# Shaping a nanobody against a DUF302 protein

The target is a DUF302 domain-containing protein from Bacteroidota: MFIENTSKYDFTETAQRLNDAVLAGGWTLLAIHDLKDTLHKKGFEVLPVRVFEVCKGSLSVKMLERDKERLFSSLMPCRVSVYETSQGVTKISRLNAAIMAKEYGGIVEEVMGAAFEQMEMILEPLIIKQ

The starting binder is a 118-residue nanobody: QVQLQESGGGLVQAGGSLRLSCAGSGRDSKIVFAAWFRQAPGKEREFVSSINADDGKTVYRDSVKGRFTIARDNAANAVYLQMNSLKPEDTAVYYCAAENEASGKIYWGQGTQVTVSS

The predicted pose of the binder on its target:
């Protein structure tokens, strides 16, 4: 269900390269959540973690055109997490939503499969394959 | 059906150059995002370069940055990979992958062999 890989780069560089790769792949950055900063403002400390909310408009529209498929909007937009471990290693985490979409079938399987495939291509230059 | 055809591979001496081409054909075959991958015998397929047709932005694998250039020709519905300063470790079958505008799906070509001799 979840996919995690080690980044080739440190946290700051990974976040910048991911930002650039998303835009280069024709995707839109909808939001970037700096959870460390958010929690720090609330009096908590955590290691660096940043969640990127990204979308491809043409795919999103296909998921949202009809009532039956709109229940999947809770998984939209796609999210990619970049975080640093206690060992100083940077990881990239994302959901393989295509697995869940396969059981639903139809346009949901097709669109979420395409979105996952595109996101994996976008992430490939940043990750160390295991 | 959408089809991608690679061409331009071959045998070249280290330090030489090759230009790979990937052309899309068939109904609704317009390319909006394209990438090159390569696979050497016994190894996993790896990303080489990508280009977004809409804004021209490119991404390169670190080991080819500065040596390879990806470019597109929308009129020809084609993507090119200019490979300069080739090294023996660049030897692989090179695959074109492209996003179909209509479906958002990724289509793959059949591959073209690149062999770099020392």
């Amino acid at each position: 269900m979840f996919i995690e890989n080690t980044s080739k780069y440190d946290f700051t560089e990974t976040a910048q390269r991911l930002n650039d790769a998303v835009l280069a792949g024709g995707w839109t950055l909808l939001a970037i959540h700096d959870l460390k900063d958010t929690l720090h403002k609330k009096g908590f400390e955590v290691l660096p973690v940043r969640v990127f909310e990204v979308c491809k408009g043409s795919l999103s529209v296909k998921m949202l055109e009809r009532d039956k498929e709109r229940l999947f909007s809770s998984l939209m937009p796609c999210r990619v997490s970049v975080y640093e471990t206690s060992q100083g290693v940077t990881k990239i985490s994302r959901l393989n939503a295509a697995i869940m979409a396969k059981e639903y079938g139809g346009i949901v399987e097709e669109v979420m499969g395409a979105a996952f495939e595109q996101m994996e291509m976008i992430l490939e230059p940043l990750i160390i394959k295991q | 059906q959408v089809q991608l055809q690679e061409s331009g591979g071959g045998l070249v001496q280290a330090g030489g150059s090759l230009r790979l081409s990937c052309a899309g054909s068939g109904r609704d075959s317009k390319i909006v995002f394209a990438a090159w991958f390569r696979q050497a015998p016994g190894k996993e397929r790896e990303f080489v370069s990508s280009i977004n047709a809409d804004d021209g932005k490119t991404v390169y694998r670190d080991s080819v940055k500065g040596r390879f250039t990806i470019a597109r020709d929308n009129a020809a519905n084609a993507v090119y990979l200019q490979m300069n300063s080739l090294k023996p470790e660049d030897t692989a079958v090179y695959y074109c992958a492209a996003e179909n505008e209509a479906s958002g799906k990724i289509y793959w070509g059949q591959g073209t062999q690149v062999t770099v001799s020392s």

The site is largely helical, taking in target Leu23 to Gly25, Lys62 and the stretch from Glu109 to Pro125, along with loop residues such as Tyr9 and Lys56. The nanobody meets it with its framework and its three binding loops, CDR1, CDR2 and CDR3. Numbering is sequential along each chain and follows no antibody scheme.

All structures and outcomes here are computed predictions, and none comes from an experiment. Each variant is made from, and compared with, the best design so far, called the baseline. Changes are always in the binder.

## 1. Positions 52 and 99

Changing asparagine 52 to threonine and glutamate 99 to serine is disfavored by the calculation. In CDR2, Asn52 hydrogen-bonds to the backbone of target Ala24. In CDR3, Glu99 forms a salt bridge with target Lys56 and a hydrogen bond with target Gln118. The variant cannot be placed reliably. Serine lacks glutamate's reach and charge, but either change could be responsible.

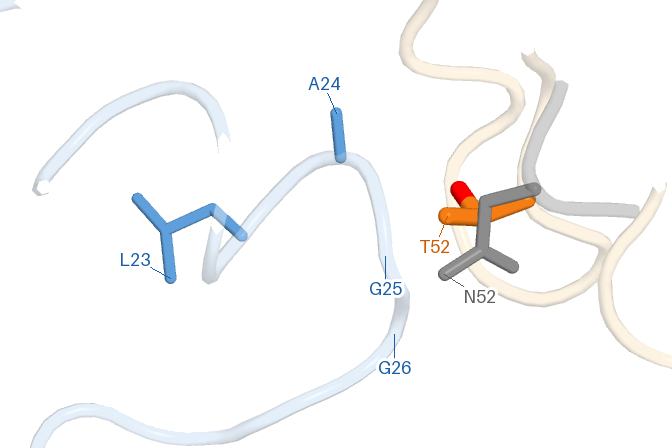
Asparagine 52 to threonine near target Leu23 to Gly26, with the old side chain gray, the new one orange and target residues blue. Each close-up shows one of several predicted models, with close polar atoms joined by dashes; only those that persist from model to model count as bonds in the text.

## 2. Positions 57, 102 and 106

The calculation disfavors lysine 57 to glutamate, alanine 102 to threonine and isoleucine 106 to valine together. In the baseline, Lys57 rests on target Ala24, the backbone of Ala102 hydrogen-bonds to target Lys62, and Ile106 covers target Gln118 and Met121. No dependable complex emerges, so the charge reversal cannot be separated from the changes in size.

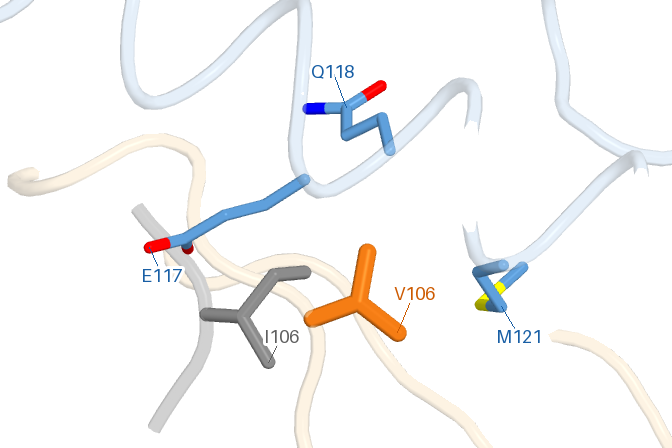
Isoleucine 106 to valine beside target Glu117, Gln118 and Met121.

## 3. Positions 103 and 105

Serine 103 to threonine with lysine 105 to arginine is strongly favored, and this variant becomes the baseline. Binder Lys105 only grazes target Glu110 and Ala114. Arg105 lies along target Gly113 and Ala114, hydrogen-bonds to the Gly113 backbone and forms a salt bridge with target Glu117.

Arginine's broad, charged tip can engage a carbonyl and a carboxylate at once, while the target's small residues leave it room. Binder position 103 stays peripheral, so arginine is the likelier contributor, although it is not tested alone. Elsewhere, binder Glu99 gains a hydrogen bond to target Ser58, and the backbone bond to target Lys62 passes from binder Ala102 to Glu101.

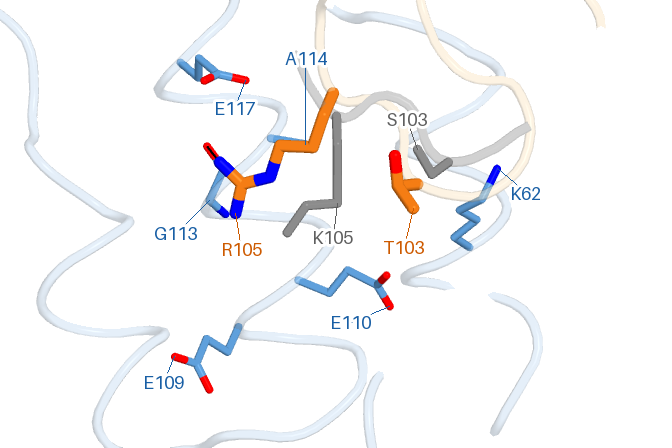
Lysine 105 to arginine and serine 103 to threonine, with target Glu110, Gly113, Ala114 and Glu117.

## 4. Positions 29 and 57

Serine 29 to phenylalanine plus lysine 57 to serine makes little difference, and the baseline stays. Position 29, in CDR1, has no lasting target contact with either side chain. Ser57 gives up a faint touch on target Leu23, and binder Arg105 loses its hold on target Gly113. Lysine at 57 therefore seems to contribute little.

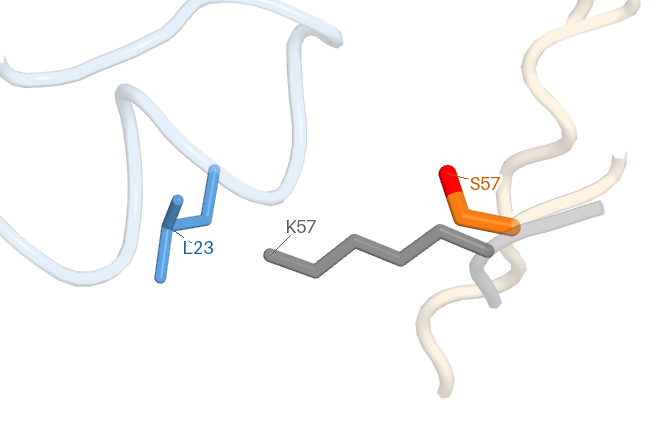
Lysine 57 to serine next to target Leu23.

## 5. Positions 52 and 102

Pairing asparagine 52 to tyrosine with alanine 102 to leucine is strongly disfavored. In this baseline, Asn52 only brushes target Gly26, and Ala102 likewise target Lys62. Both replacements are bulkier and may crowd the interface, though the variant's placement is too uncertain to confirm this. A light contact need not mean spare room.

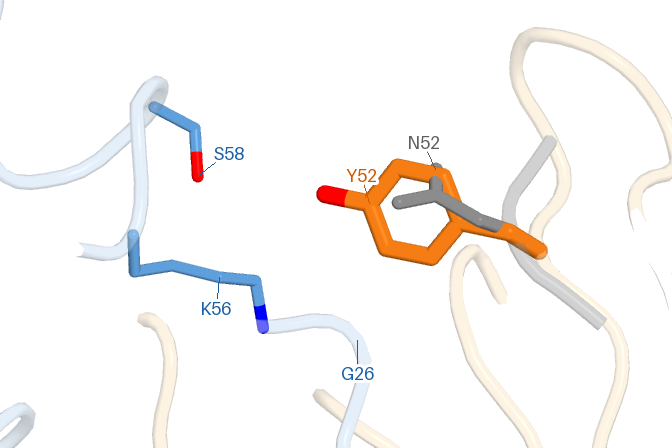
Asparagine 52 to tyrosine with target Gly26, Lys56 and Ser58.

## 6. Positions 104, 105 and 106

Glycine 104 to leucine, arginine 105 to leucine and isoleucine 106 to threonine are heavily disfavored as a set. The backbone of Gly104 hydrogen-bonds to target Gln118, Arg105 pairs with target Glu117, and Ile106 sits against target Met121. The variant has no trustworthy binding geometry. Added bulk at 104, lost charge at 105 and reduced hydrophobic surface at 106 could each matter.

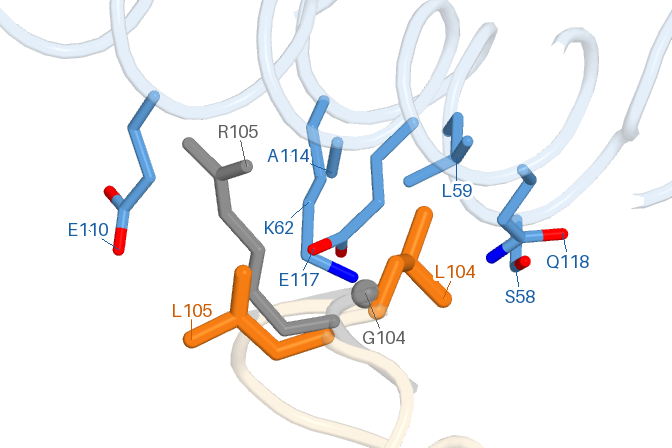
Arginine 105 to leucine and glycine 104 to leucine, overlaid on the baseline pose near target Ala114, Glu117 and Gln118.

## 7. Positions 33, 104 and 105

This variant changes phenylalanine 33 to methionine, glycine 104 to serine and arginine 105 to serine, and the calculation strongly disfavors it. Baseline Phe33 lies over target Gly25 and Gly26, where the absence of side chains suits a flat ring. Binder Gly104 and Arg105 hold target Gln118 and Glu117, respectively. The new contacts are unresolved, but removing both the ring and the positive charge plausibly costs support on separate helices.

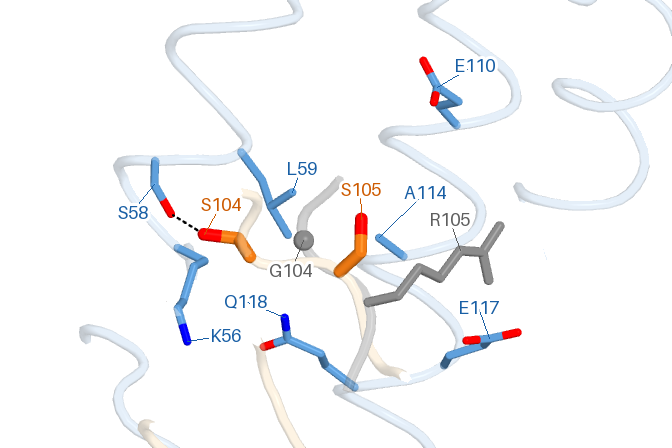
Glycine 104 to serine and arginine 105 to serine among target Leu59, Ala114, Glu117 and Gln118.

## 8. Positions 99 and 104

Glutamate 99 to glutamine with glycine 104 to tyrosine is disfavored by a wide margin. Glutamine could still hydrogen-bond to target Ser58 and Gln118, but cannot reproduce the salt bridge to target Lys56. Tyrosine adds a large ring where the binder backbone approaches target Gln118. Without a credible pose, both explanations remain inferences.

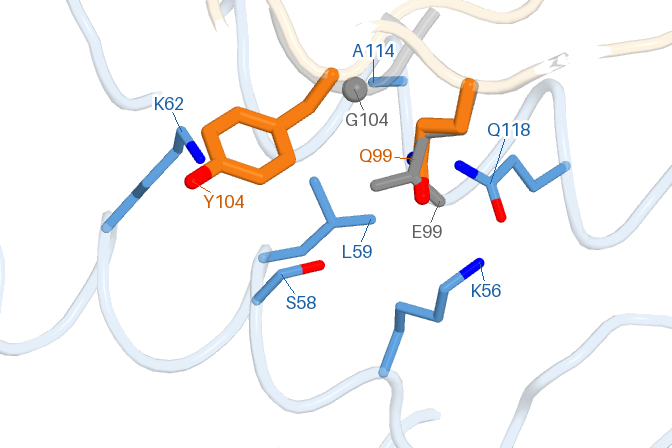
Glutamate 99 to glutamine and glycine 104 to tyrosine, superimposed on the baseline pose with target Lys56, Ser58 and Gln118.

## 9. Positions 50 and 106

Serine 50 to threonine and isoleucine 106 to lysine together are strongly disfavored. Ser50 hydrogen-bonds to the backbone of target Ala24, and Ile106 nestles against target Gln118 and Met121. The model cannot settle on a complex. A charge beside methionine is probably a poor match, though threonine's extra methyl group might also disturb the hydrogen bond.

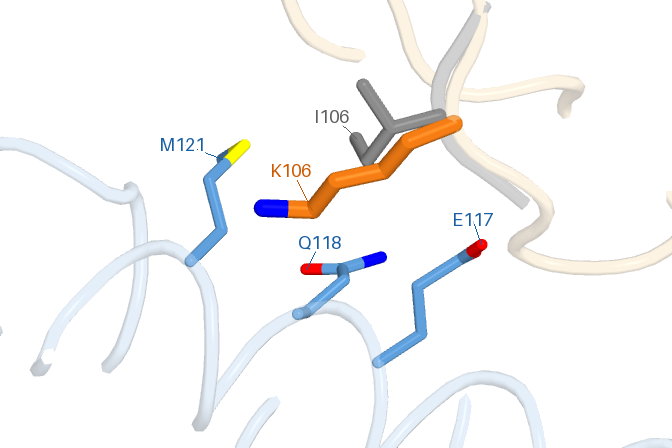
Isoleucine 106 to lysine, laid onto the baseline pose beside target Glu117, Gln118 and Met121.

## 10. Positions 28 and 57

With aspartate 28 to glycine and lysine 57 to arginine, the variant is strongly favored and becomes the baseline. Where Lys57 skims target Leu23, Arg57 settles against both Leu23 and Ala24. The pose also shifts: binder Phe33 trades target Gly26 for Met121, binder Phe37 reaches target Glu124, and binder Phe47 reaches target Pro125. Salt bridges from binder Glu44 to target Lys8 and from binder Arg45 to target Glu124 disappear.

Better packing appears to outweigh those charge pairs. Position 28 makes no steady contact before or after, but glycine could alter CDR1's flexibility, so the credit belongs to the pair.

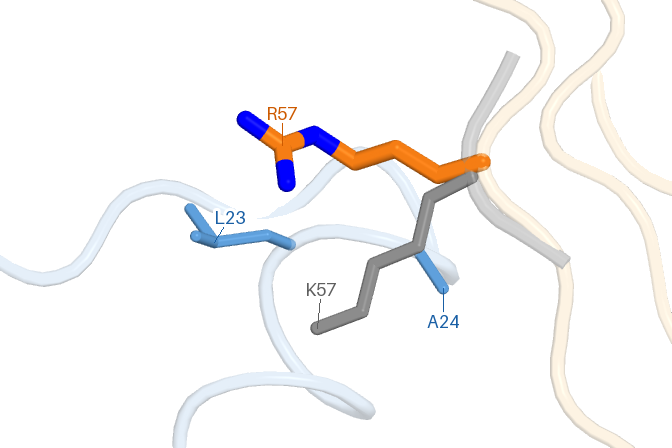
Lysine 57 to arginine at target Leu23 and Ala24, with the old binder laid onto the new pose.

## 11. Positions 29 and 35

Serine 29 to phenylalanine with alanine 35 to glycine is essentially neutral, and neither change is kept. Position 29 again finds no steady partner, and position 35 stays at the fringe of target Met121. Binder Phe33 gains target Ile122, binder Trp108 loses target Met121, and binder Asn52 moves its hydrogen bond from the backbone of target Leu23 to that of Ala24. Such rearrangements may roughly cancel.

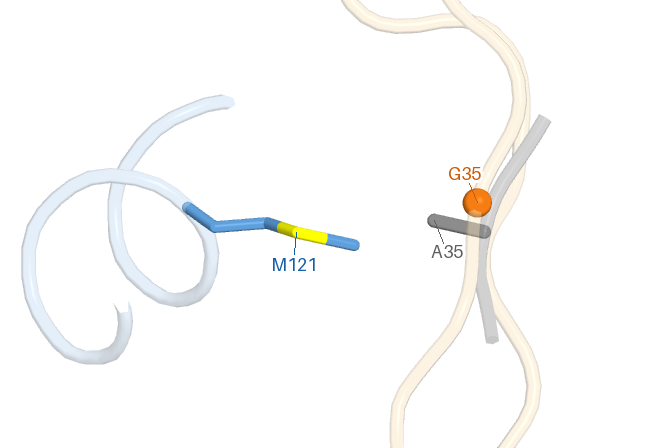
Alanine 35 to glycine near target Met121.

## 12. Positions 104, 105 and 106

Changing glycine 104 to histidine, arginine 105 to serine and isoleucine 106 to leucine is heavily disfavored. In the baseline, this segment runs closely along the target helix: the backbones of Gly104 and Ile106 hydrogen-bond to target Gln118 and Glu117, respectively, and Arg105 supplies its salt bridge. No reliable arrangement is found for the variant. The segment seems sensitive to shape and charge, though the individual effects are unknown.

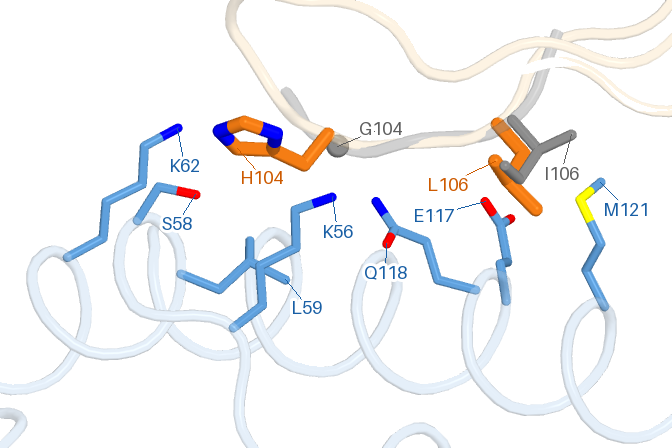
Glycine 104 to histidine and isoleucine 106 to leucine, with target Leu59, Glu117, Gln118 and Met121.

## 13. Positions 57 and 105

Arginine 57 to tyrosine plus arginine 105 to leucine is strongly disfavored by the calculation. Tyr57 keeps target Ala24, leaves Leu23 and gains a hydrogen bond to target Asp20. Leu105 keeps target Ala114 but loses Gly113 and the Glu117 salt bridge. Since tyrosine finds a substitute partner, position 105 is the more probable source of the loss.

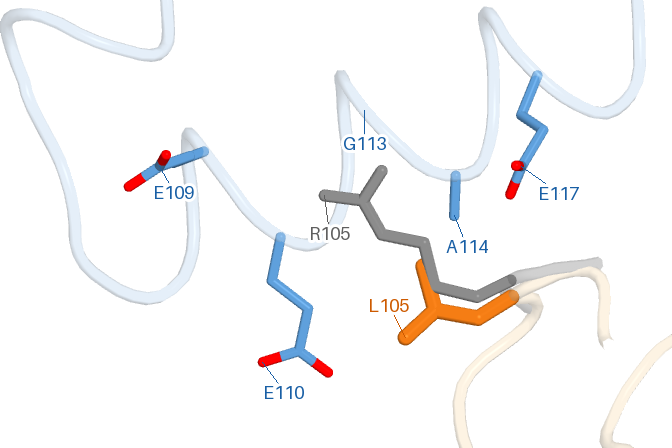
Arginine 105 to leucine facing target Gly113, Ala114 and Glu117.

## 14. Positions 57 and 105

Arginine 57 to threonine with arginine 105 to glutamine is disfavored by a large margin. Thr57 retains only target Leu23, and Gln105 scarcely reaches target Ala114. The pose shifts, undoing the phenylalanine contacts gained in variant 10 while restoring the salt bridge from binder Glu44 to target Lys8. This again suggests that the aromatic packing matters more than that charge pair.

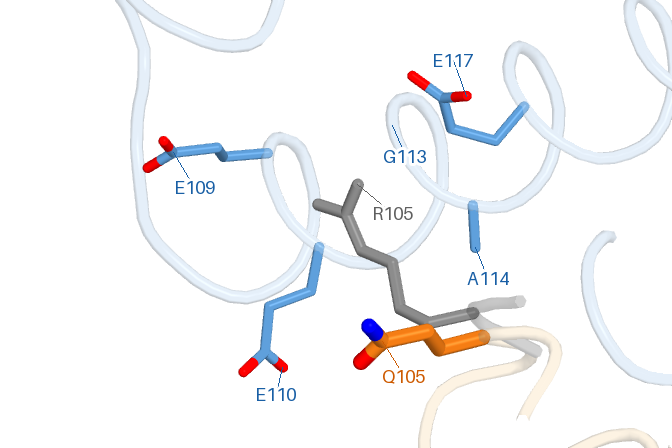
Arginine 105 to glutamine beside target Gly113, Ala114 and Glu117.

## 15. Positions 33 and 52

The combination of phenylalanine 33 to leucine and asparagine 52 to phenylalanine is strongly disfavored. Phe33 spans target Gly25 and Met121, while Asn52 hydrogen-bonds to the backbone of target Leu23 and rests on Ala24. Leucine may be too small for that span, and a phenylalanine side chain cannot donate the hydrogen bond. How the variant sits remains uncertain.

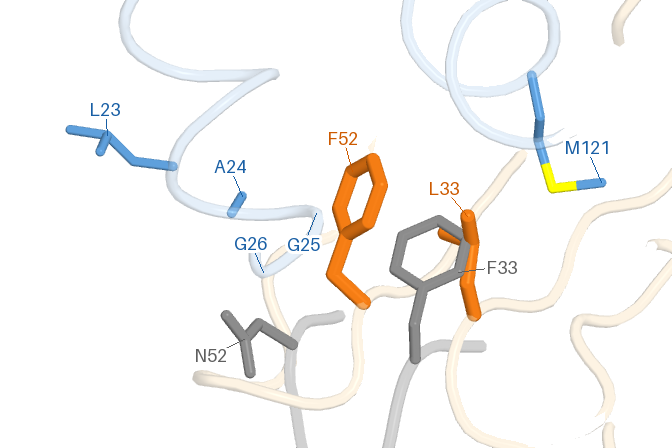
Asparagine 52 to phenylalanine and phenylalanine 33 to leucine, with target Leu23 to Gly26 and Met121.

## 16. Positions 35, 53 and 100

Alanine 35 to glycine, alanine 53 to methionine and asparagine 100 to aspartate are favored together and carried forward. Position 35 still only grazes target Met121, and the other two have no stable contacts before or after. Binder Phe33 adds target Ala24 and Ile122, binder Ala97 replaces Trp108 against target Met121, and binder Ala102 loses its bond to target Lys62.

The changed residues' own contacts do not explain the gain. Gly35 may let its neighbors repack, but it also appears in the neutral variant 11, so it cannot take the credit alone.

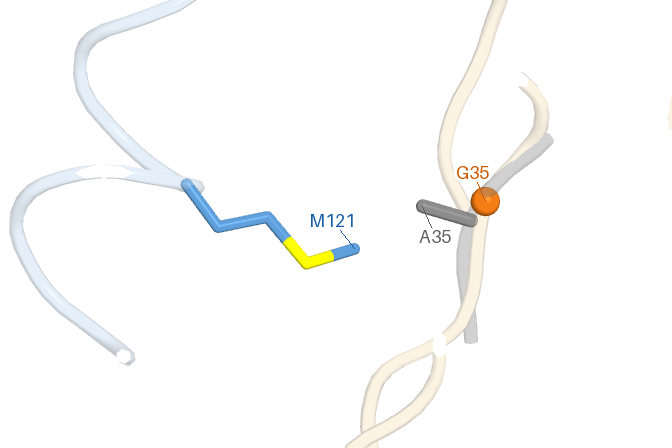
Alanine 35 to glycine alongside target Met121.

## The resulting design

The best design overall is variant 16: QVQLQESGGGLVQAGGSLRLSCAGSGRGSKIVFAGWFRQAPGKEREFVSSINMDDGRTVYRDSVKGRFTIARDNAANAVYLQMNSLKPEDTAVYYCAAEDEATGRIYWGQGTQVTVSS

The calculation strongly favors it over the start and predicts its interface with confidence. It carries Thr103 and Arg105 from variant 3, Gly28 and Arg57 from variant 10, and Gly35, Met53 and Asp100 from variant 16.

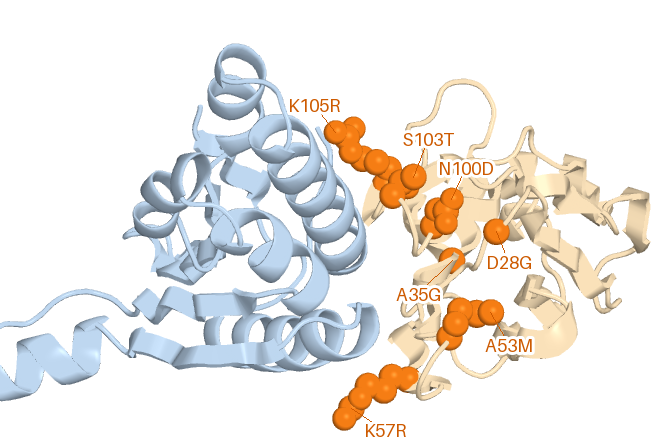
The whole final complex, with the target pale blue, the binder pale orange and side chains that differ from the start as orange spheres.

## What this target wants from a binder

The predictions favor hydrophobic cover from target Met121 to Pro125, supplied by binder Phe33, Phe37, Phe47, Val59, Ala97 and Ile106. Beside it they favor complementary charges: arginine at binder 105 for target Glu117, and glutamate at binder 99 for target Lys56. Glycine at binder 104 appears to suit the close backbone approach to target Gln118.

At target Leu23 and Ala24, the favored design offers a compact hydrogen-bond donor, Asn52, and a long packing side chain, Arg57. Binder Asp62 engages target Tyr9 and Arg17, though no variant tests it.

The predictions argue against bulky rings at binder 52, any side chain at 104, polar replacements at 106, and loss of the ring at 33 or the charges at 99 and 105. Each of these is tried only alongside other changes, so the firmest advice comes from repetition: preserve the binder's Gly104, Arg105 and Ile106 as a unit.